# Side-chain changes in a minibinder against a DUF4352 protein

The binder covered a patch of beta strands and adjoining loops on a DUF4352 domain-containing protein from Raineyella antarctica. This surface offered aliphatic side chains, tyrosine and histidine rings, a polar glutamine and exposed backbone.

Target sequence: MAAVLVGAAALGAALFTTQQPPDRSPLPSPTPTVTASPEVLVPFRALVDYVSSEGSGRFAATGHGRIGGTTVVDLELTARTGRQTYTLVAYDQRGGRHTAEPMDASTPSPASGTIVAGQTVRGRVGFNAPPGPLVVALVNDRGEDVAALHIP

Starting binder, 65 residues: DLDKYRKKAKQLSDIKLKAKGYEDVEKIPVDLFIIDGEVKGIAYEPNSAVILIFSITEKDLKENQ

Modelled complex:
């Protein structure tokens, strides 16, 4: 029993409000938990809304950088209508074509798969490409380029 | 030789984008890539969305020579 004299506590309401005036805003330190990869990507925002033979949606990148000999891209793919099969590929300026390698355990995979309306896949992919700009393309299971992003 | 390709790429990009209904096409940058052994022009918007991919051949270059 909180024989805390509930009635007395009500009388001391002013006392509760003075026990710790905001000596400092109880600034919630941002939650410091960051489970990002140890490598820092450059913040980046690129997006394209697409319409394909299968449906419509959005293909976006939210970060990119180089880690070792790999260009790494954080991607987001959303299907708004229909469905969207996808394999991510990158074209470099030297004539190379590079299939994405998934770099995290996202489900579904960010590198290839199928999503349906209402689903979003987010994840990190890598391209073993030389330094320089890339065109990262969303290719469907018929080999059509559905959408692409220019990554500097 | 890239300058010749870049100028032709921009000219073709403007024509093709106008045909697709774009306005203000002169503000849309174009970059050059080699894809499947072909020189390609890549037109993209400032948010890096690729909006057009097209081939540029040596024949295209010669049309303006």

The binder's first strand lay across target Y91 to G95, with binder F33 also reaching target P133 to V135 and H150. Its second strand met target V135 and H150, and the following loop paired with the backbone of target A148 and H150.

All structures and binding effects here came from computation rather than experiment. Each variant was made from, and compared with, the best design so far, called the parent. Changes always refer to binder residues.

## I35T and S48E

Binder I35, in the first strand, packed against target Y91, while loop residue S48 touched target H150 and hydrogen-bonded to its backbone. The double variant was predicted to be a weaker binder than the parent. It had no reliable pose, so the cost could not be assigned to either the smaller threonine or the charged glutamate.

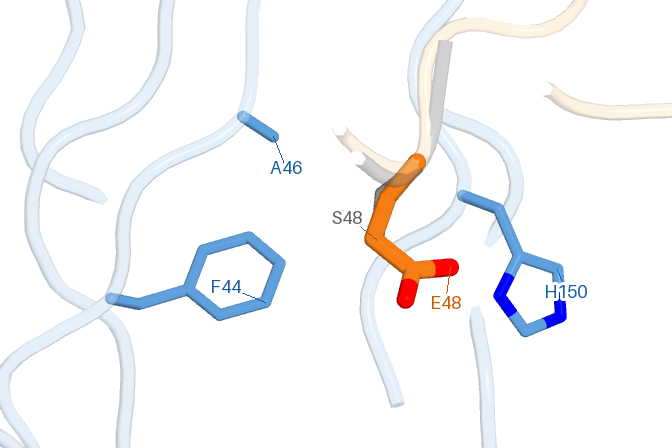
S48E is overlaid on the parent's pose near target F44, A46 and H150, with the old side chain gray, the new one orange and target residues blue. Here and below, any dashes link polar atoms that lie close in one sampled model; the discussion ignores those that don't recur across predictions.

## Y44F

Binder Y44, in the second strand, rested against target H150. Predicted binding after Y44F was stronger, and the change was kept. Phenylalanine held the same contact in a shifted pose, suggesting that the ring was useful and the hydroxyl dispensable.

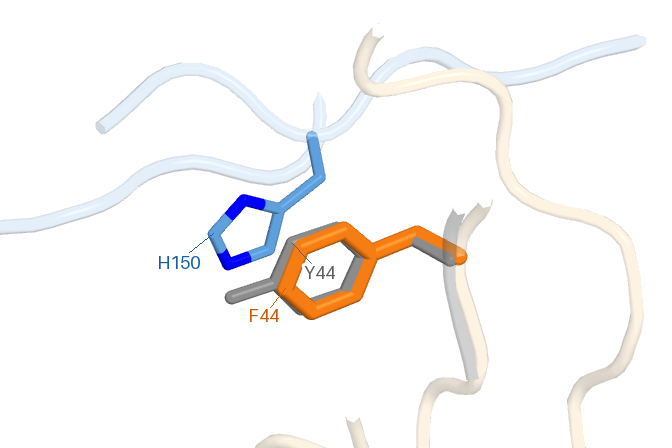
Y44F is shown beside target H150, with the old binder overlaid on the new pose.

## I51V

Binder I51, in the third strand, had no consistent target contact. Following I51V, the binder was predicted to bind more weakly. The pose moved, but valine made no lasting contact either, leaving the loss unexplained by the interface.

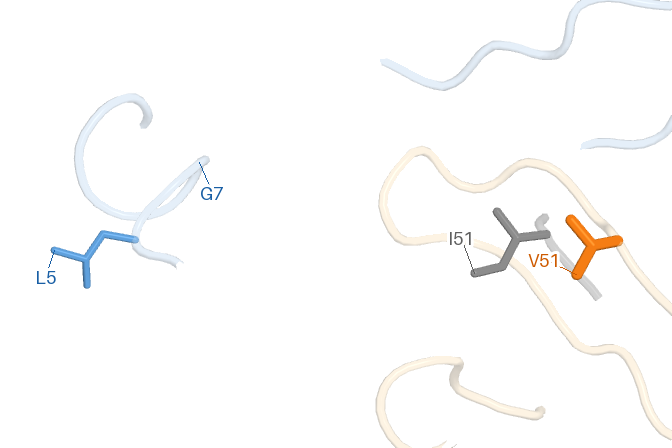
I51V is shown with target L5 and G7.

## D31Q

Binder D31, in the first strand, hydrogen-bonded to target Q93 and H150. With D31Q, the complex was expected to form less readily. In a shifted pose, glutamine bonded to and packed against H150 but lost Q93. The shorter, charged aspartate may have been better suited to bridging the two.

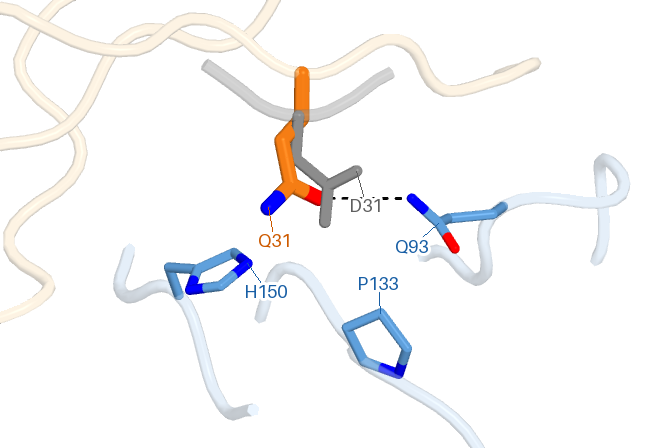
D31Q is shown with target Q93, P133 and H150.

## F33M and N47R

Binder F33 sat among target Y91, D92, Q93, P133, L134, V135 and H150, and loop residue N47 touched target R45. For this variant, predicted binding deteriorated sharply. No dependable pose emerged. Losing the central ring or placing arginine beside another arginine could each have hurt, but the two were not separated.

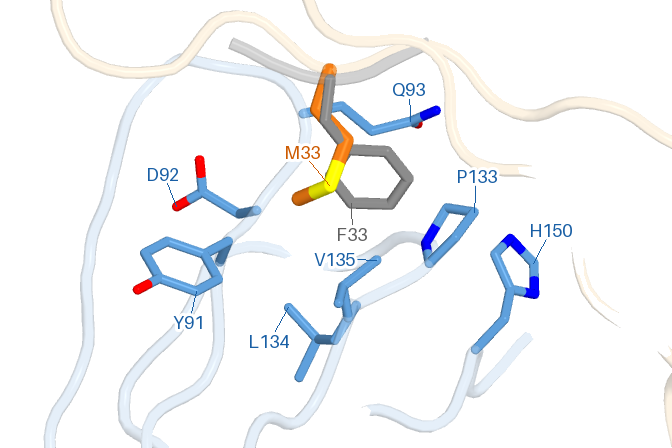
F33M is overlaid on the parent's pose among target Y91 to Q93, P133 to V135 and H150.

## L52G

Binder L52, in the third strand, made no steady contact with the target. The L52G variant was predicted to be a stronger binder and became the parent. Glycine also stayed out of contact, although the pose shifted. The contacts did not explain the gain, and glycine usually destabilizes a strand.

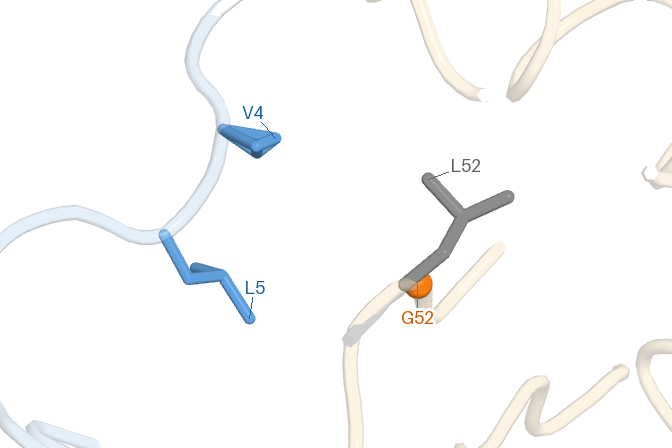
L52G is shown with target V4 and L5.

## G21A

Binder G21 lay in a loop without lasting target contact. Computed binding after G21A was far weaker, and the complex could not be modelled with confidence. Glycine tolerates backbone angles that alanine does not, so the binder's own fold may have needed it.

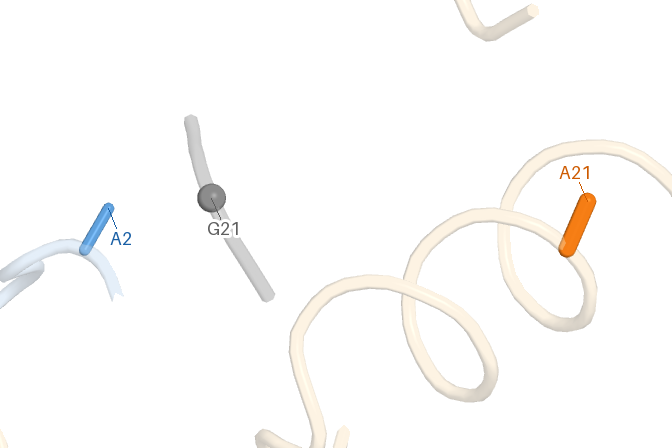
G21A is overlaid on the parent's pose, with target A2 drawn.

## F44S

Binder F44 packed against target H150. Following F44S, the binder was predicted to bind much more weakly. Serine still touched the histidine, but presumably could not replace the broad face that both tyrosine and phenylalanine had offered.

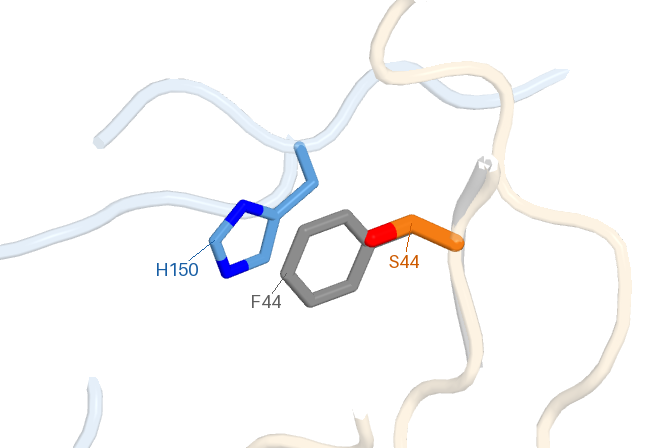
F44S is shown beside target H150.

## D31T and A49G

Binder D31 bridged target Q93 and H150, and loop residue A49 touched target V48. With both changes, the complex was expected to form far less readily. Threonine only grazed the aspartate's partners. The pose shifted, G49 paired with the backbone of target L47, and binder S48 lost its hydrogen bonds to target H150. Those lost bonds probably mattered, though either change could have been responsible.

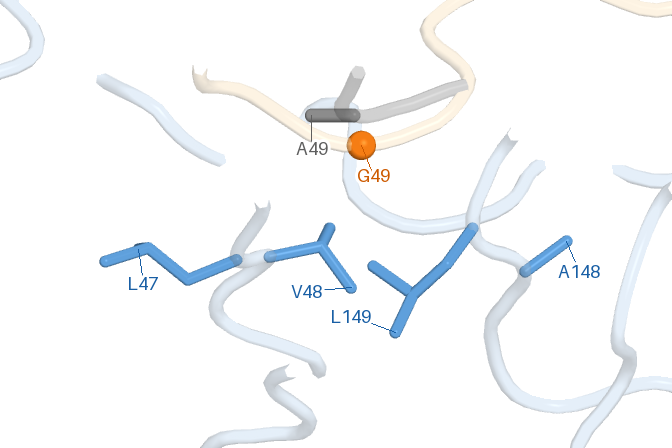
A49G is shown with target L47, V48, A148 and L149, with the old binder overlaid on the new pose.

## I42F

Binder I42, in the second strand, packed against target V135. For the I42F variant, modelled binding deteriorated greatly. Phenylalanine still reached V135, and in the altered pose binder S48 gained packing against target H150. The ring may have been too bulky to let the surrounding interface seat well.

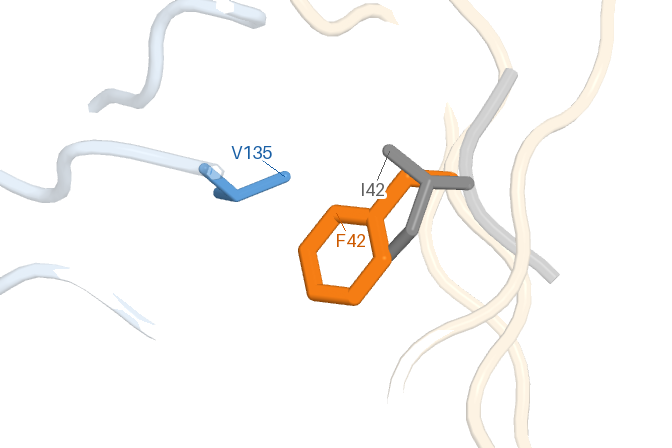
I42F is shown beside target V135.

## F33S

Binder F33 spanned the patch from target Y91 to H150. The F33S variant was predicted to be a far weaker binder than the parent. Serine made only a hydrogen bond to the backbone of target D92, while the shifted pose brought binder L2 against target Q93. Neither apparently made up for the surface the ring had buried.

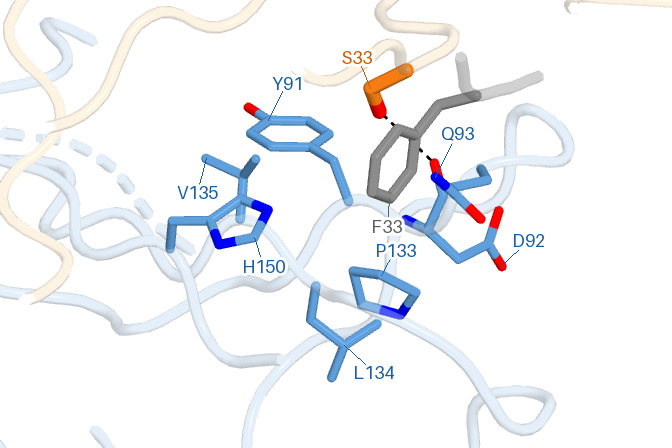
F33S is shown among target Y91 to Q93, P133 to V135 and H150.

## I34L and I35D

In the first strand, binder I34 touched target G95 and binder I35 touched target Y91. Predicted binding after these changes was much weaker. Leucine packed against target R94 instead, and aspartate scarcely reached Y91. Replacing a hydrophobic contact with a charge was a plausible cause, but the leucine may have contributed.

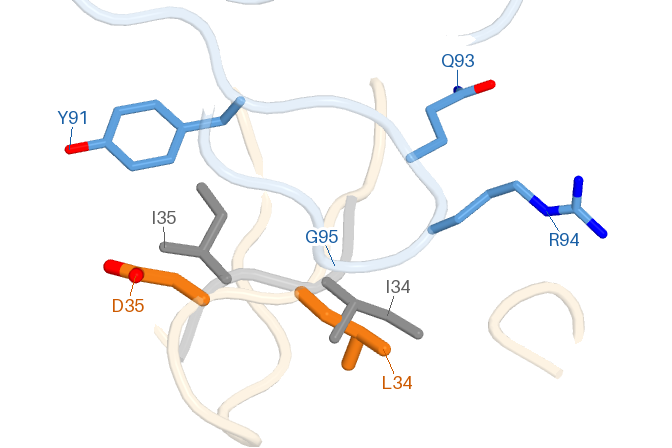
I34L and I35D are shown with target Y91, Q93, R94 and G95.

## I51L

Binder I51 had no stable partner on the target. Following I51L, the binder was expected to bind far more weakly. Leucine found no partner either, but the pose moved and binder F33 lost contact with target H150. Since valine had also fared worse, isoleucine's particular shape may have supported the binding face from within.

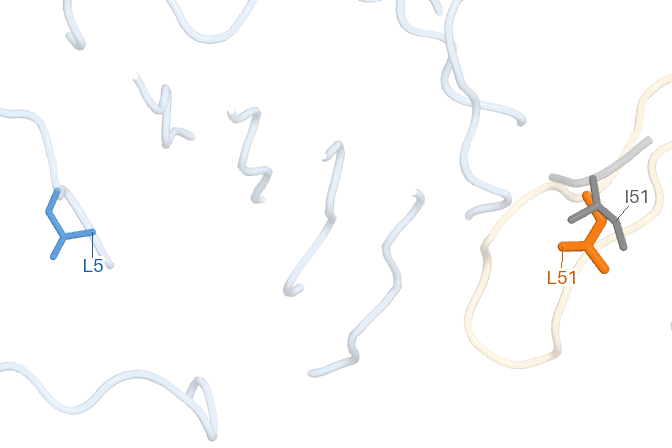
I51L is shown with target L5.

## S48R

Binder S48 packed against target F44 and A46 and hydrogen-bonded to the backbone of target H150. With S48R, the complex was predicted to form about as readily, and the parent was retained. In a shifted pose, arginine touched target A46, H150 and P152 and made a hydrogen bond to H150. The backbone pairing survived, which may explain why so different a side chain was tolerated.

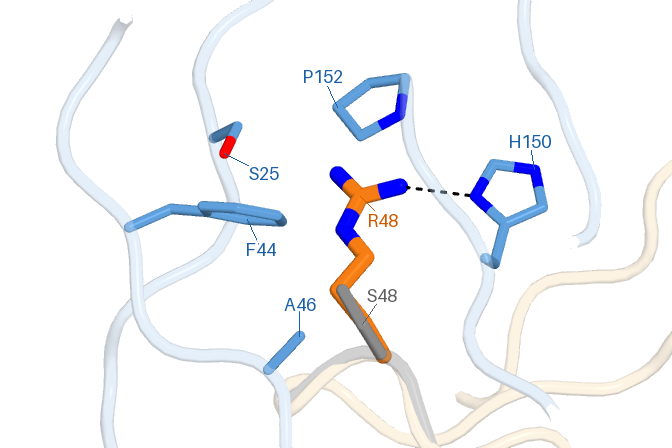
S48R is shown with target F44, A46, H150 and P152, with the old binder overlaid on the new pose.

## I42V and E45L

Binder I42 rested on target V135, while loop residue E45 had no regular target contact. For this variant, predicted binding improved, and both changes were carried forward. Valine kept the V135 contact in a shifted pose, and leucine made no steady one. A compact residue at 42 would fit the poor result with phenylalanine, but neither change was tested alone.

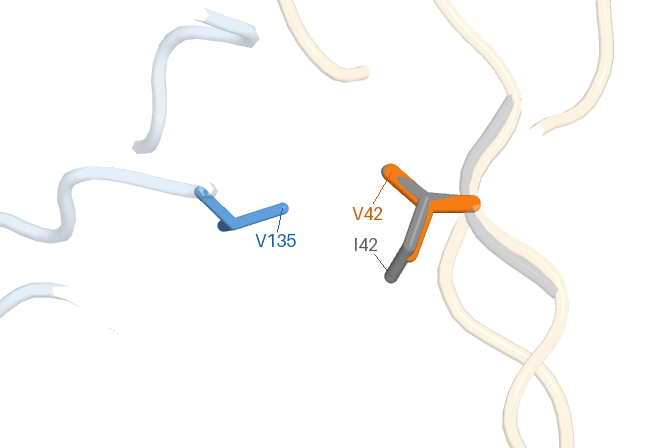
I42V is shown beside target V135, with the old binder overlaid on the new pose.

## A43I

Binder A43, in the second strand, did not consistently touch the target. The A43I variant was about level with the parent in predicted binding and was not adopted. The pose moved, but isoleucine also stayed off the interface, probably making its extra bulk unimportant.

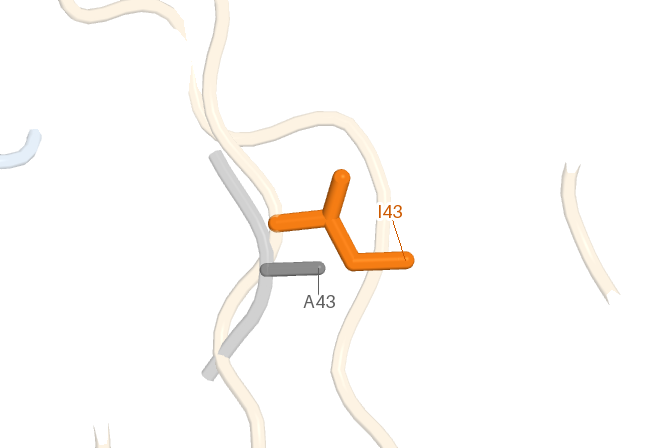
A43I is shown with no target residue close enough to draw.

## I35F

Binder I35 packed against target Y91. Computed binding after I35F was weaker. Phenylalanine touched both target Y91 and V135 in a shifted pose, so wider contact did not help. The ring may have crowded a space that isoleucine fitted.

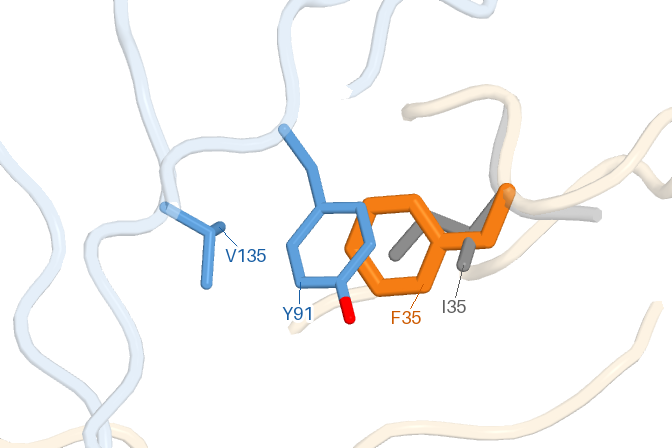
I35F is shown with target Y91 and V135.

## L32V and I53L

Binder L32, in the first strand, hydrogen-bonded through its backbone to target Q93, while I53, in the third, lacked steady target contact. Following these changes, the binder was predicted to bind more strongly, and both were kept. V32 retained the bond and L53 remained out of contact. As the pose shifted, binder I34 gained backbone pairing with target Q93 and G95. Valine's preference for strands may have helped, although its effect was not isolated.

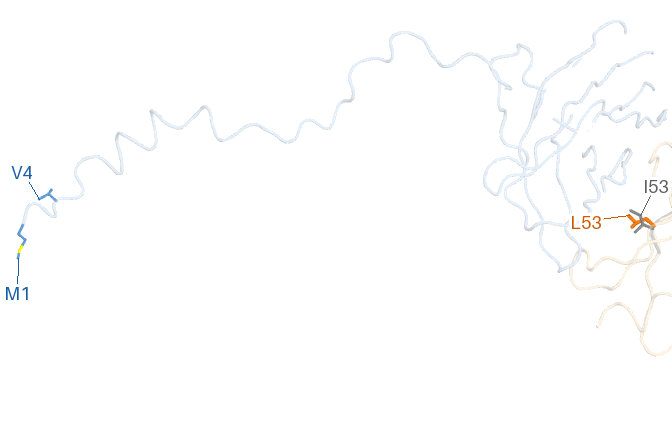
I53L is shown with target M1 and V4.

## S55T

Binder S55, in the third strand, had no persistent target contact. With S55T, the complex was expected to form about as readily, and the parent stayed. Threonine made no steady contact either, consistent with a conservative change away from the interface.

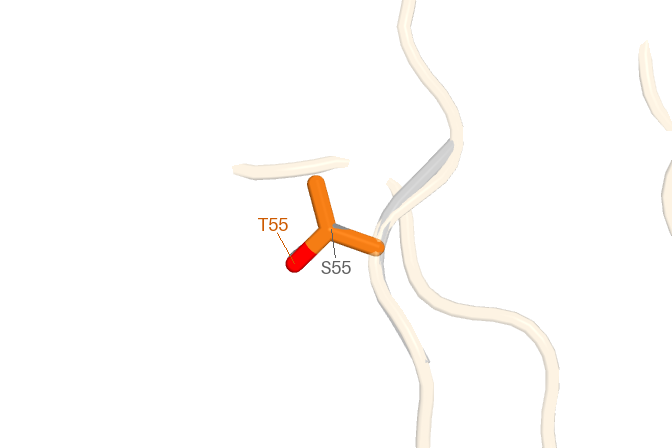
S55T is shown with the old binder overlaid on the new pose and no target residue near enough to draw.

## The resulting design

The best design carried L32V, I42V, Y44F, E45L, L52G and I53L. Its predicted binding was far better than that of the starting binder, and its interface was modelled with confidence.

Final binder: DLDKYRKKAKQLSDIKLKAKGYEDVEKIPVDVFIIDGEVKGVAFLPNSAVIGLFSITEKDLKENQ

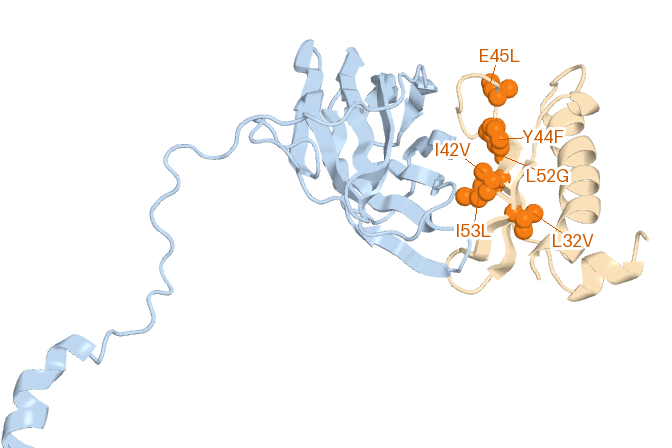
The final complex is shown with the target pale blue, the binder pale orange and the changed side chains as orange spheres.

## What the target wanted

The predictions favored an aromatic anchor at binder position 33, with phenylalanine set among target Y91 to Q93, P133 to V135 and H150. Target H150 was best met by phenylalanine at 44 and by aspartate at 31, which also reached target Q93. Branched aliphatic residues suited the neighboring positions, with isoleucine at 35 against target Y91 and valine or isoleucine at 42 against target V135.

Backbone pairing held both edges of the modelled interface. Binder V32 and I34 bonded to the stretch from target Q93 to G95, and binder N47, S48 and V50 paired with target L47, H150 and A148, respectively. Position 48 accepted serine or arginine with that pairing intact.

The predictions argued against serine at 33 or 44, phenylalanine at 35 or 42, and glutamine at 31. Polar residues at 35 also fared poorly, though only in double variants. Away from direct contact, they favored keeping binder G21 and I51, so a lack of target contacts did not make a position safe to change.